A protein surface that mixes greasy side chains with charged groups and backbone amides poses a chemical problem: a partner must cover the hydrocarbon without stranding polar atoms away from water. The site here, built from strands and loops, belonged to a HIRAN domain-containing protein from Hymenobacter sp., and the partner was a 91-residue minibinder. All structures and binding effects described here were computed, not measured.

Target sequence, possibly a single domain of the protein: MIALADISDEYLFTKGAVFRKLNKEHDINANFPAHYDYMLISHPDEEETMMFINVTFGSIKAGYIASYVKADQFLYRATGEEIKRSLGTERVFYCEH

Starting binder: MSEEAERIREKLLKALKERYDAKIELYVQKVPDAFLVLLLLKEGGKTRIILFAIQVSEKGEKPKYIVDYASPLNEEISEEIAEFMEEVLNQ

Predicted starting complex, target first:
Amino acid sequence: MIALADISDEYLFTKGAVFRKLNKEHDINANFPAHYDYMLISHPDEEETMMFINVTFGSIKAGYIASYVKADQFLYRATGEEIKRSLGTERVFYCEH
Amino acid sequence: MSEEAERIREKLLKALKERYDAKIELYVQKVPDAFLVLLLLKEGGKTRIILFAIQVSEKGEKPKYIVDYASPLNEEISEEIAEFMEEVLNQ
């Protein structure tokens, strides 16, 4: 995994990209999940919009829309800047494979 | 994208489009120890979003796939689809 803070603002992410955000609440209460996972996908109805879906397995939030991300309509990609604006950079990692 | 994730996506997408009369989008991504599958079913103006996980056992002569779902919504259709995906992958 690569820290989001270390990724260029100009980097282009495509649909299917997964980001992991570590949950600091887990440090004080183990009943909270250790992390949340978000997958970047294209909005089904809006061409210039992408969205993050919660893909944290076993979470009550799994399958819910977490946020919306503005995308380049011609490239269908989101910049590192837009990802950082949506998820923040603190404790956020790109799950590269 | 891993090549295996793309093969899984293509195989599942073809099978789902043949089985369901709905507009389908499918995302498959490799993560540690699993493939995450996000399914969007658009039917009658309503979009259902369902998360699955695929685990692969490579014991024996060929890979065996186990499909599980994790959506708190749409539990009945999620279970049906997970079973179908598992059948498709293990053919």

The starting design met the target with its strands and a loop, and served as the initial reference. Every swap was made in the binder, and each trial was compared with the reference, the best design up to that point.

Trial 1 combined Y27E and A70V, and was predicted to weaken binding greatly. Y27, on the binder's first strand, had rested against target K15, M39 and I41 and hydrogen-bonded to the backbone of target S42, while loop residue A70 had touched target F57. The variant could not be placed reliably. Replacing an aromatic ring with a carboxylate beside nonpolar residues was a plausible cause, though the swaps were not separated.

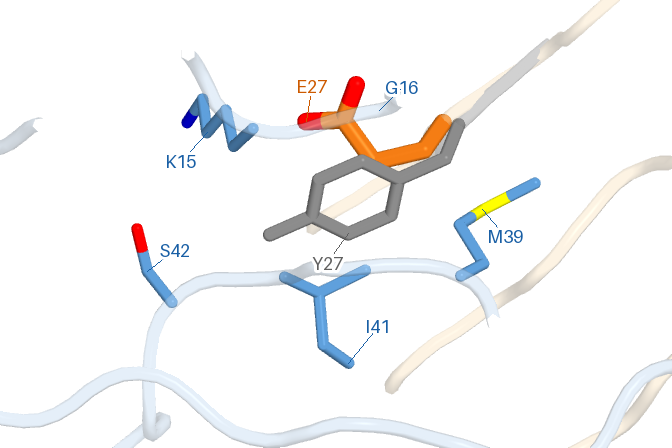
Y27E near target K15, M39, I41 and S42, with the old side chain gray, the new one orange and target residues blue. Here and below, any dashes link polar atoms that lie close in one sampled model; only those that persist from model to model count as bonds in the text.

In trial 2, L51Y, A53L and D68L left predicted binding about the same. On the third strand, Y51 kept target V55 but exchanged F57 for A62, and L53 touched target F57 as alanine had. L68, on the fourth strand, lost its contact with that ring. The binder shifted, S71 gaining a hydrogen bond to the target's A62 backbone as L73 left target Y64. The extra bulk seemed only to redistribute contacts, and the reference stayed.

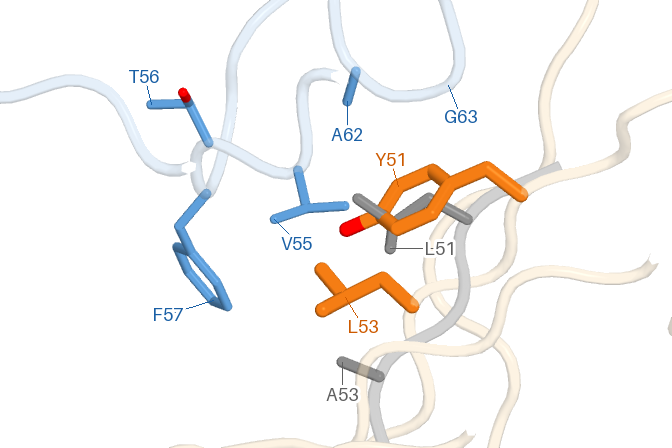
L51Y and A53L beside target V55, F57 and A62.

Trial 3 introduced K42Q, P72Q and L73T, which together were predicted to strengthen binding. On the second strand, a salt bridge from K42 to target D45 became a hydrogen bond from Q42. In the loop, Q72 and T73 kept their predecessors' partners, target I60 and Y64. Such similar contacts did not explain the gain, although more polar side chains may have suited the rim of the site. All three swaps entered the reference.

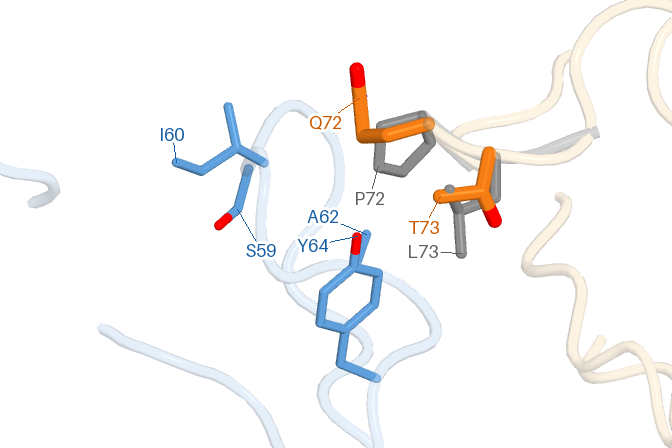
P72Q and L73T near target I60, A62 and Y64.

Y27W, L40V and L51M, in trial 4, were predicted to be very harmful, and no dependable complex emerged. Tryptophan kept position 27 aromatic but was bulkier and lacked tyrosine's hydroxyl. Valine shortened a second-strand side chain that had reached target I41 and P44, and methionine replaced the leucine against target V55 and F57. The damage could not be assigned to one swap.

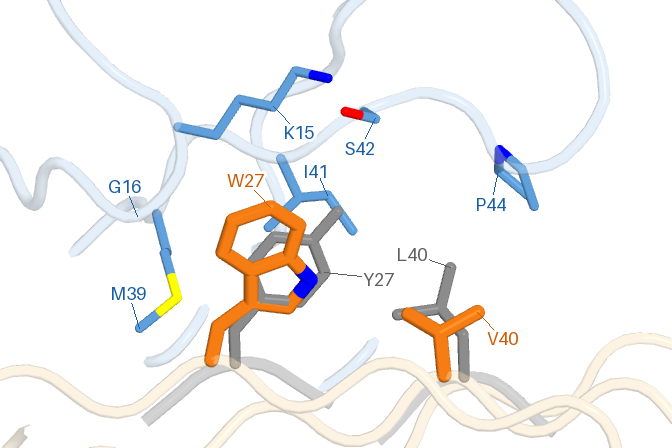
Y27W and L40V among target K15, M39, I41, S42 and P44.

With S2Y and L40M, trial 5 was predicted to bind far more weakly, and its position on the target was uncertain. S2 had made no lasting target contact, so suspicion fell on position 40. Leucine's branched tip may have fitted target I41 and P44 better than flexible methionine or shorter valine, but neither replacement was tested alone.

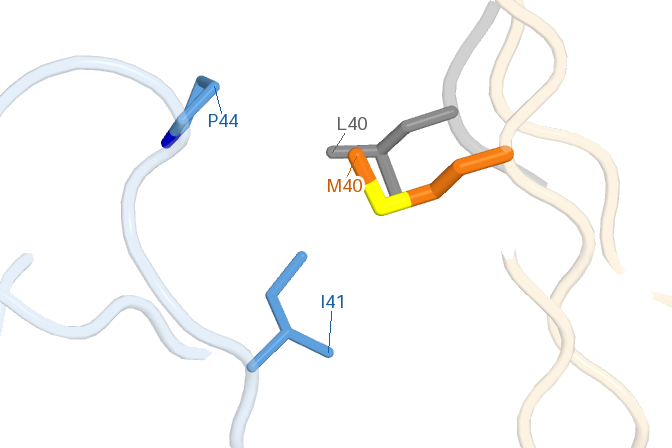
L40M beside target I41 and P44.

Trial 6 brought A34Q, L36I, L51M and A70F, and was predicted to bind more tightly. On the second strand, Q34 newly reached target F57, and I36 added target M39 and F57 to its contact with V55. M51 extended to target A62, while F70 lay against target F57 and G58. Elsewhere, Q29 gained a hydrogen bond to the target's G16 backbone, L38 traded target I41 for V55, and D68 left target F57. Fuller coverage of the nonpolar patch around target V55 and F57 probably helped, and the set was carried forward.

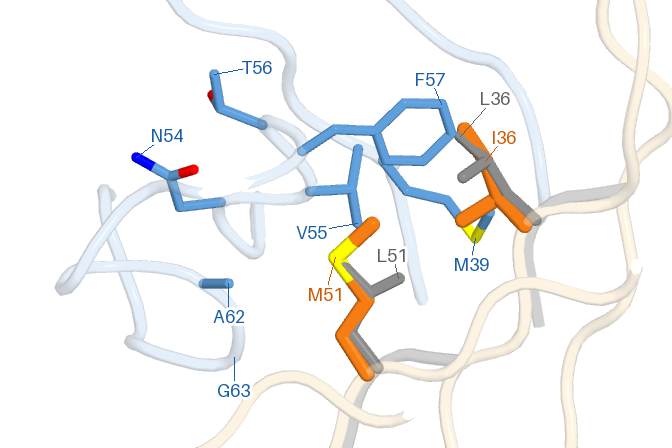
L51M and L36I around target M39, V55, F57 and A62.

The swaps of trial 7, V31W and M51V, were predicted to be helpful. V31, on the first strand, had lacked a steady partner, whereas W31 lay against target V18 and C95. V51 withdrew from target F57 and A62, keeping V55. Q29 settled against target G16 and M39, and L38 returned from target V55 to I41, while L40 lost target I41 and I49 lost target G63. Covering additional nonpolar surface with the broad indole ring was a reasonable explanation, though both swaps contributed to the repacked design, which became the reference.

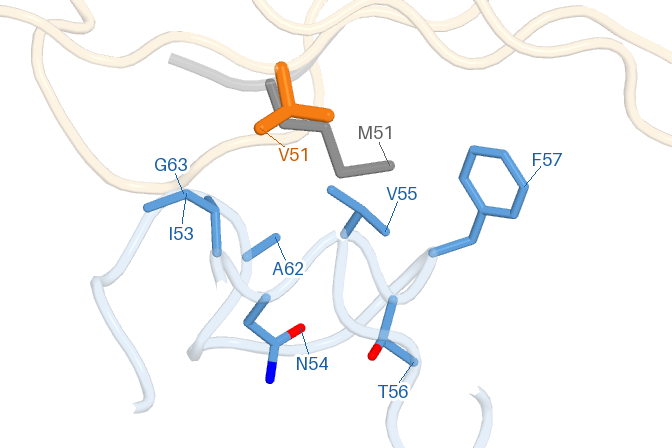
M51V near target V55, F57 and A62.

Trial 8 made S2A, Y27R and I49L, and predicted binding weakened sharply, leaving no trustworthy arrangement to inspect. S2 had only grazed target H97, and leucine changed the branching of a third-strand residue resting on target I53. Arginine removed the Y27 ring and would have brought positive charge near target K15. Since acidic and larger aromatic replacements had also fared poorly, tyrosine's particular shape and hydrogen bonding looked important, although other swaps always accompanied its loss.

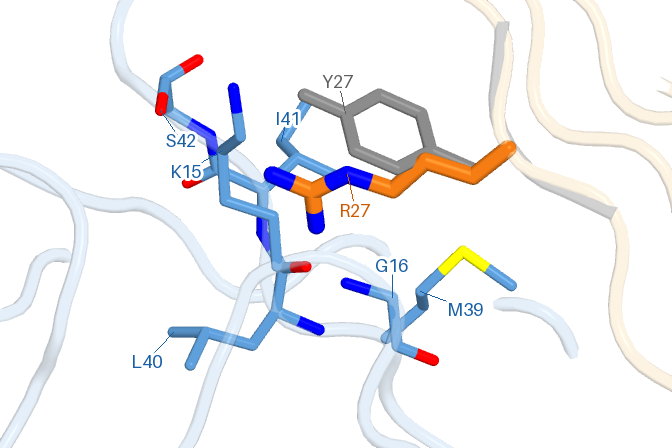
Y27R, with the variant overlaid on the earlier design's pose, near target K15, M39, I41 and S42.

In trial 9, V51M and Q72A were predicted to be harmless but no real improvement. M51 regained target F57 and A62, while Q29 lost its packing on target G16 and M39 and L38 moved from target I41 to V55. A72 gave up both the contact with target I60 and a backbone-to-backbone hydrogen bond that Q72 had by then formed with target A62. Either gains offset losses or both positions were fairly tolerant. The reference was kept.

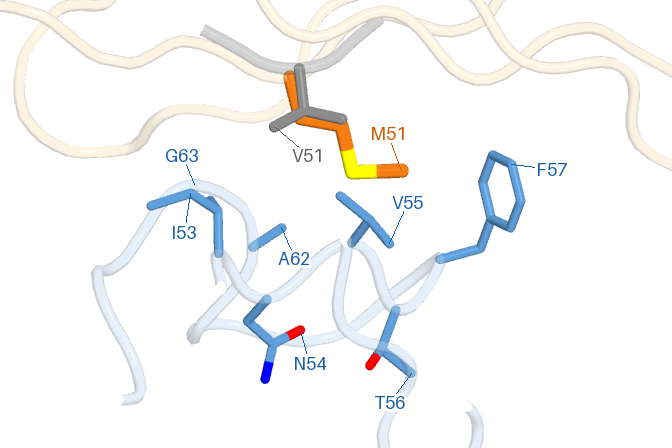
V51M facing target V55, F57 and A62.

Trial 10 carried E25A, T47V, I49F and V51L, and was predicted to bind much more weakly. A25 lost a faint touch on target S42, yet V47 packed against target P44, L51 added target F57, and F49 spread from target I53 to I41, M51, G63 and I65. W31 also reached target R20, and L40 regained target I41. On the first strand, however, K23 lost its hydrogen bond to the target's P44 backbone, and Q29 no longer packed on target G16 and M39. The bulky phenylalanine may have wedged that strand away, a reminder that more contacts need not mean a better fit.

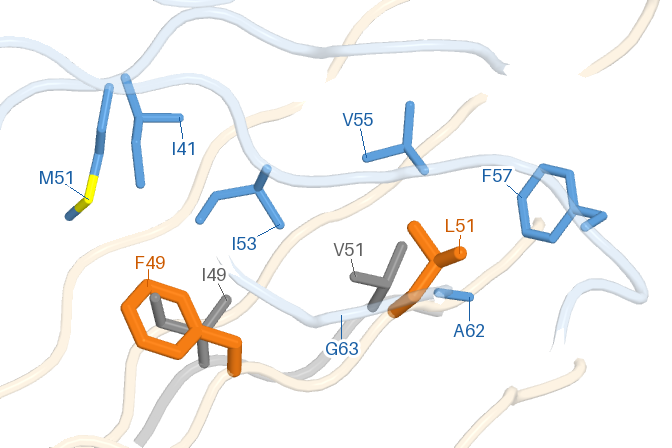
I49F and V51L among target I41, M51, I53, V55 and F57.

For trial 11, K23D, Y27E, L38N and F70P were predicted to be severely harmful, with no reliable binding geometry. The swaps reversed the charge of K23 and again removed Y27. They also put a polar amide where second-strand L38 had met target M39, I41 and I53, and removed a ring that in the reference covered target V55, T56, F57 and A62. Any of these could have been costly.

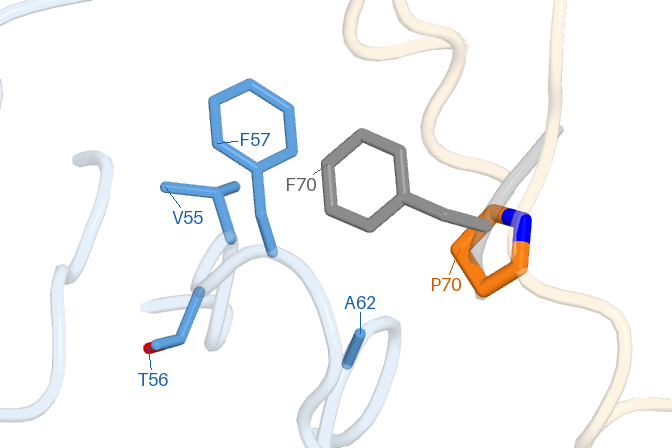
F70P, with the variant overlaid on the earlier design's pose, beside target V55, T56, F57 and A62.

Trial 12 paired K30L with Q72N and was predicted to weaken binding drastically, yielding no credible complex. K30, on the first strand, had merely brushed target H97, and the Q72 contacts with target I60 and A62 had been lost at no net cost in trial 9. The contacts did not explain this result.

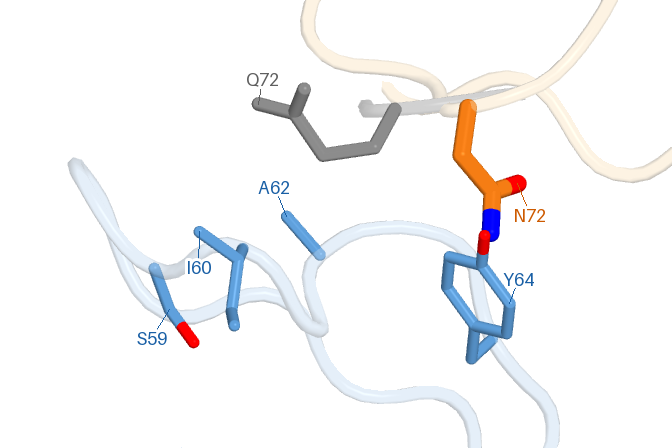
Q72N, with the variant overlaid on the earlier design's pose, near target I60 and A62.

K23D, F70A and Q72E made up trial 13, which was predicted to bind far more weakly. D23 lost the hydrogen bond to the target's P44 backbone, whose carbonyl can accept one from lysine but not from a carboxylate. A70 retained only target F57, and E72 kept target I60 without the bond to A62. Q42 also let go of target D45, while D68 returned to target F57. The interface appeared to loosen at both ends.

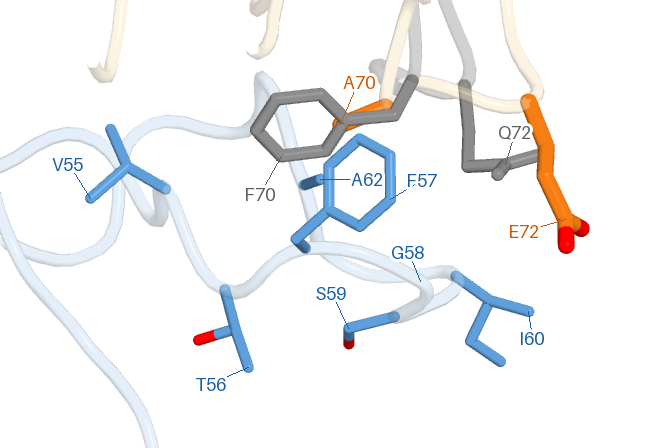
F70A and Q72E near target V55, F57, I60 and A62.

Trial 14 applied W31V, Q42K and F70A, and a large weakening of binding was predicted. V31 still touched target V18 and C95, so those contacts did not require tryptophan, although valine offered less surface. K42 did not recover its salt bridge with target D45, and A70 again held only target F57. K23 and Y27 lost their hydrogen bonds to the target backbone, and new contacts by P32, I36 and L40 did not compensate. Each swap undid part of an earlier gain, so the cost may have been shared.

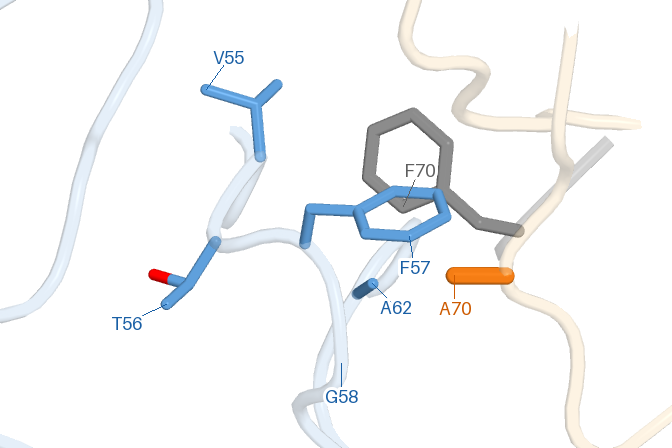
F70A beside target V55, T56, F57 and A62.

In trial 15, Q29I, Q34V and Q72M were predicted to be strongly harmful. Q29 had hydrogen-bonded to target G16 and packed against target G16, V18 and M39, while Q34 had only skimmed target F57. The binder moved, bringing I29 to target G63, V34 to target P44 and M72 to target G16, and the K23 and Y27 hydrogen bonds disappeared. Isoleucine has no side-chain amide, so a polar anchor that set the binder's orientation may have been lost.

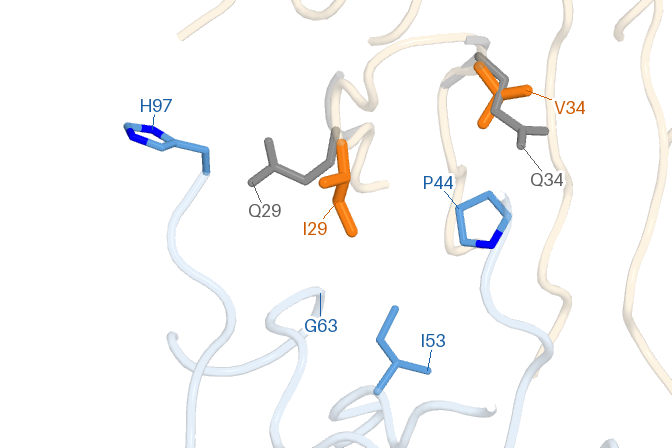
Q29I and Q34V, with the old binder overlaid on the new pose, near target P44, I53, G63 and H97.

Trial 16 combined Q29R, I36E, L38Y and T73L, which were predicted to weaken binding heavily and left the pose unresolved. Arginine lengthened and charged position 29, glutamate put a charge where I36 had met target M39 and V55, and tyrosine probably crowded the space L38 had filled. T73L restored a residue that had previously packed on target Y64, making it the least likely cause.

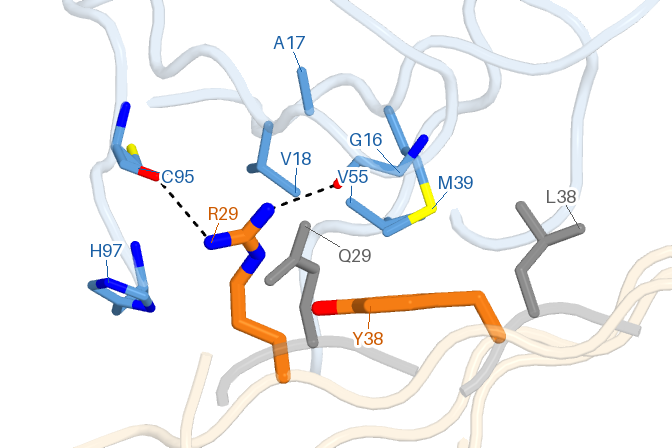
Q29R and L38Y near target G16, V18, M39 and V55.

The best design overall was the reference from trial 7, carrying V31W, A34Q, L36I, K42Q, L51V, A70F, P72Q and L73T. It was predicted to bind far more tightly than the start, through a confidently modelled interface.

Final binder: MSEEAERIREKLLKALKERYDAKIELYVQKWPDQFIVLLLLQEGGKTRIIVFAIQVSEKGEKPKYIVDYFSQTNEEISEEIAEFMEEVLNQ

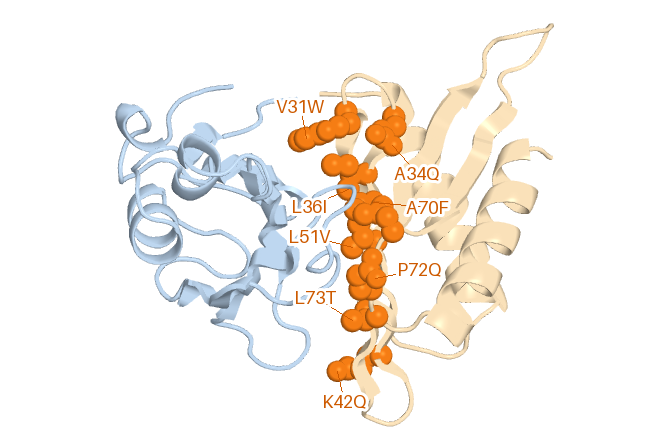
The whole final complex, with the target pale blue, the binder pale orange and side chains that differ from the start as orange spheres.

The predictions favored a nonpolar center of moderate bulk, with binder I36, L38, L40, I49 and V51 covering target M39, I41, P44, I53 and V55. Aromatic rings flanked it: Y27 against target K15, M39 and I41, W31 against target V18 and C95, and F70 over target V55, T56, F57 and A62. Hydrogen bonds appeared to hold the alignment, from K23, Y27 and Q29 to the target backbone at P44, S42 and G16, and from Q42 to target D45. Binder position 51 accepted several side chains, and position 72 accepted glutamine or alanine. Because swaps always came in groups, these preferences remained inferences. On that basis, the predictions argued against replacing Y27, Q29 or L40, removing the F70 ring, making position 23 acidic, putting polar groups at 36 or 38, and forcing large rings into 38 or 49.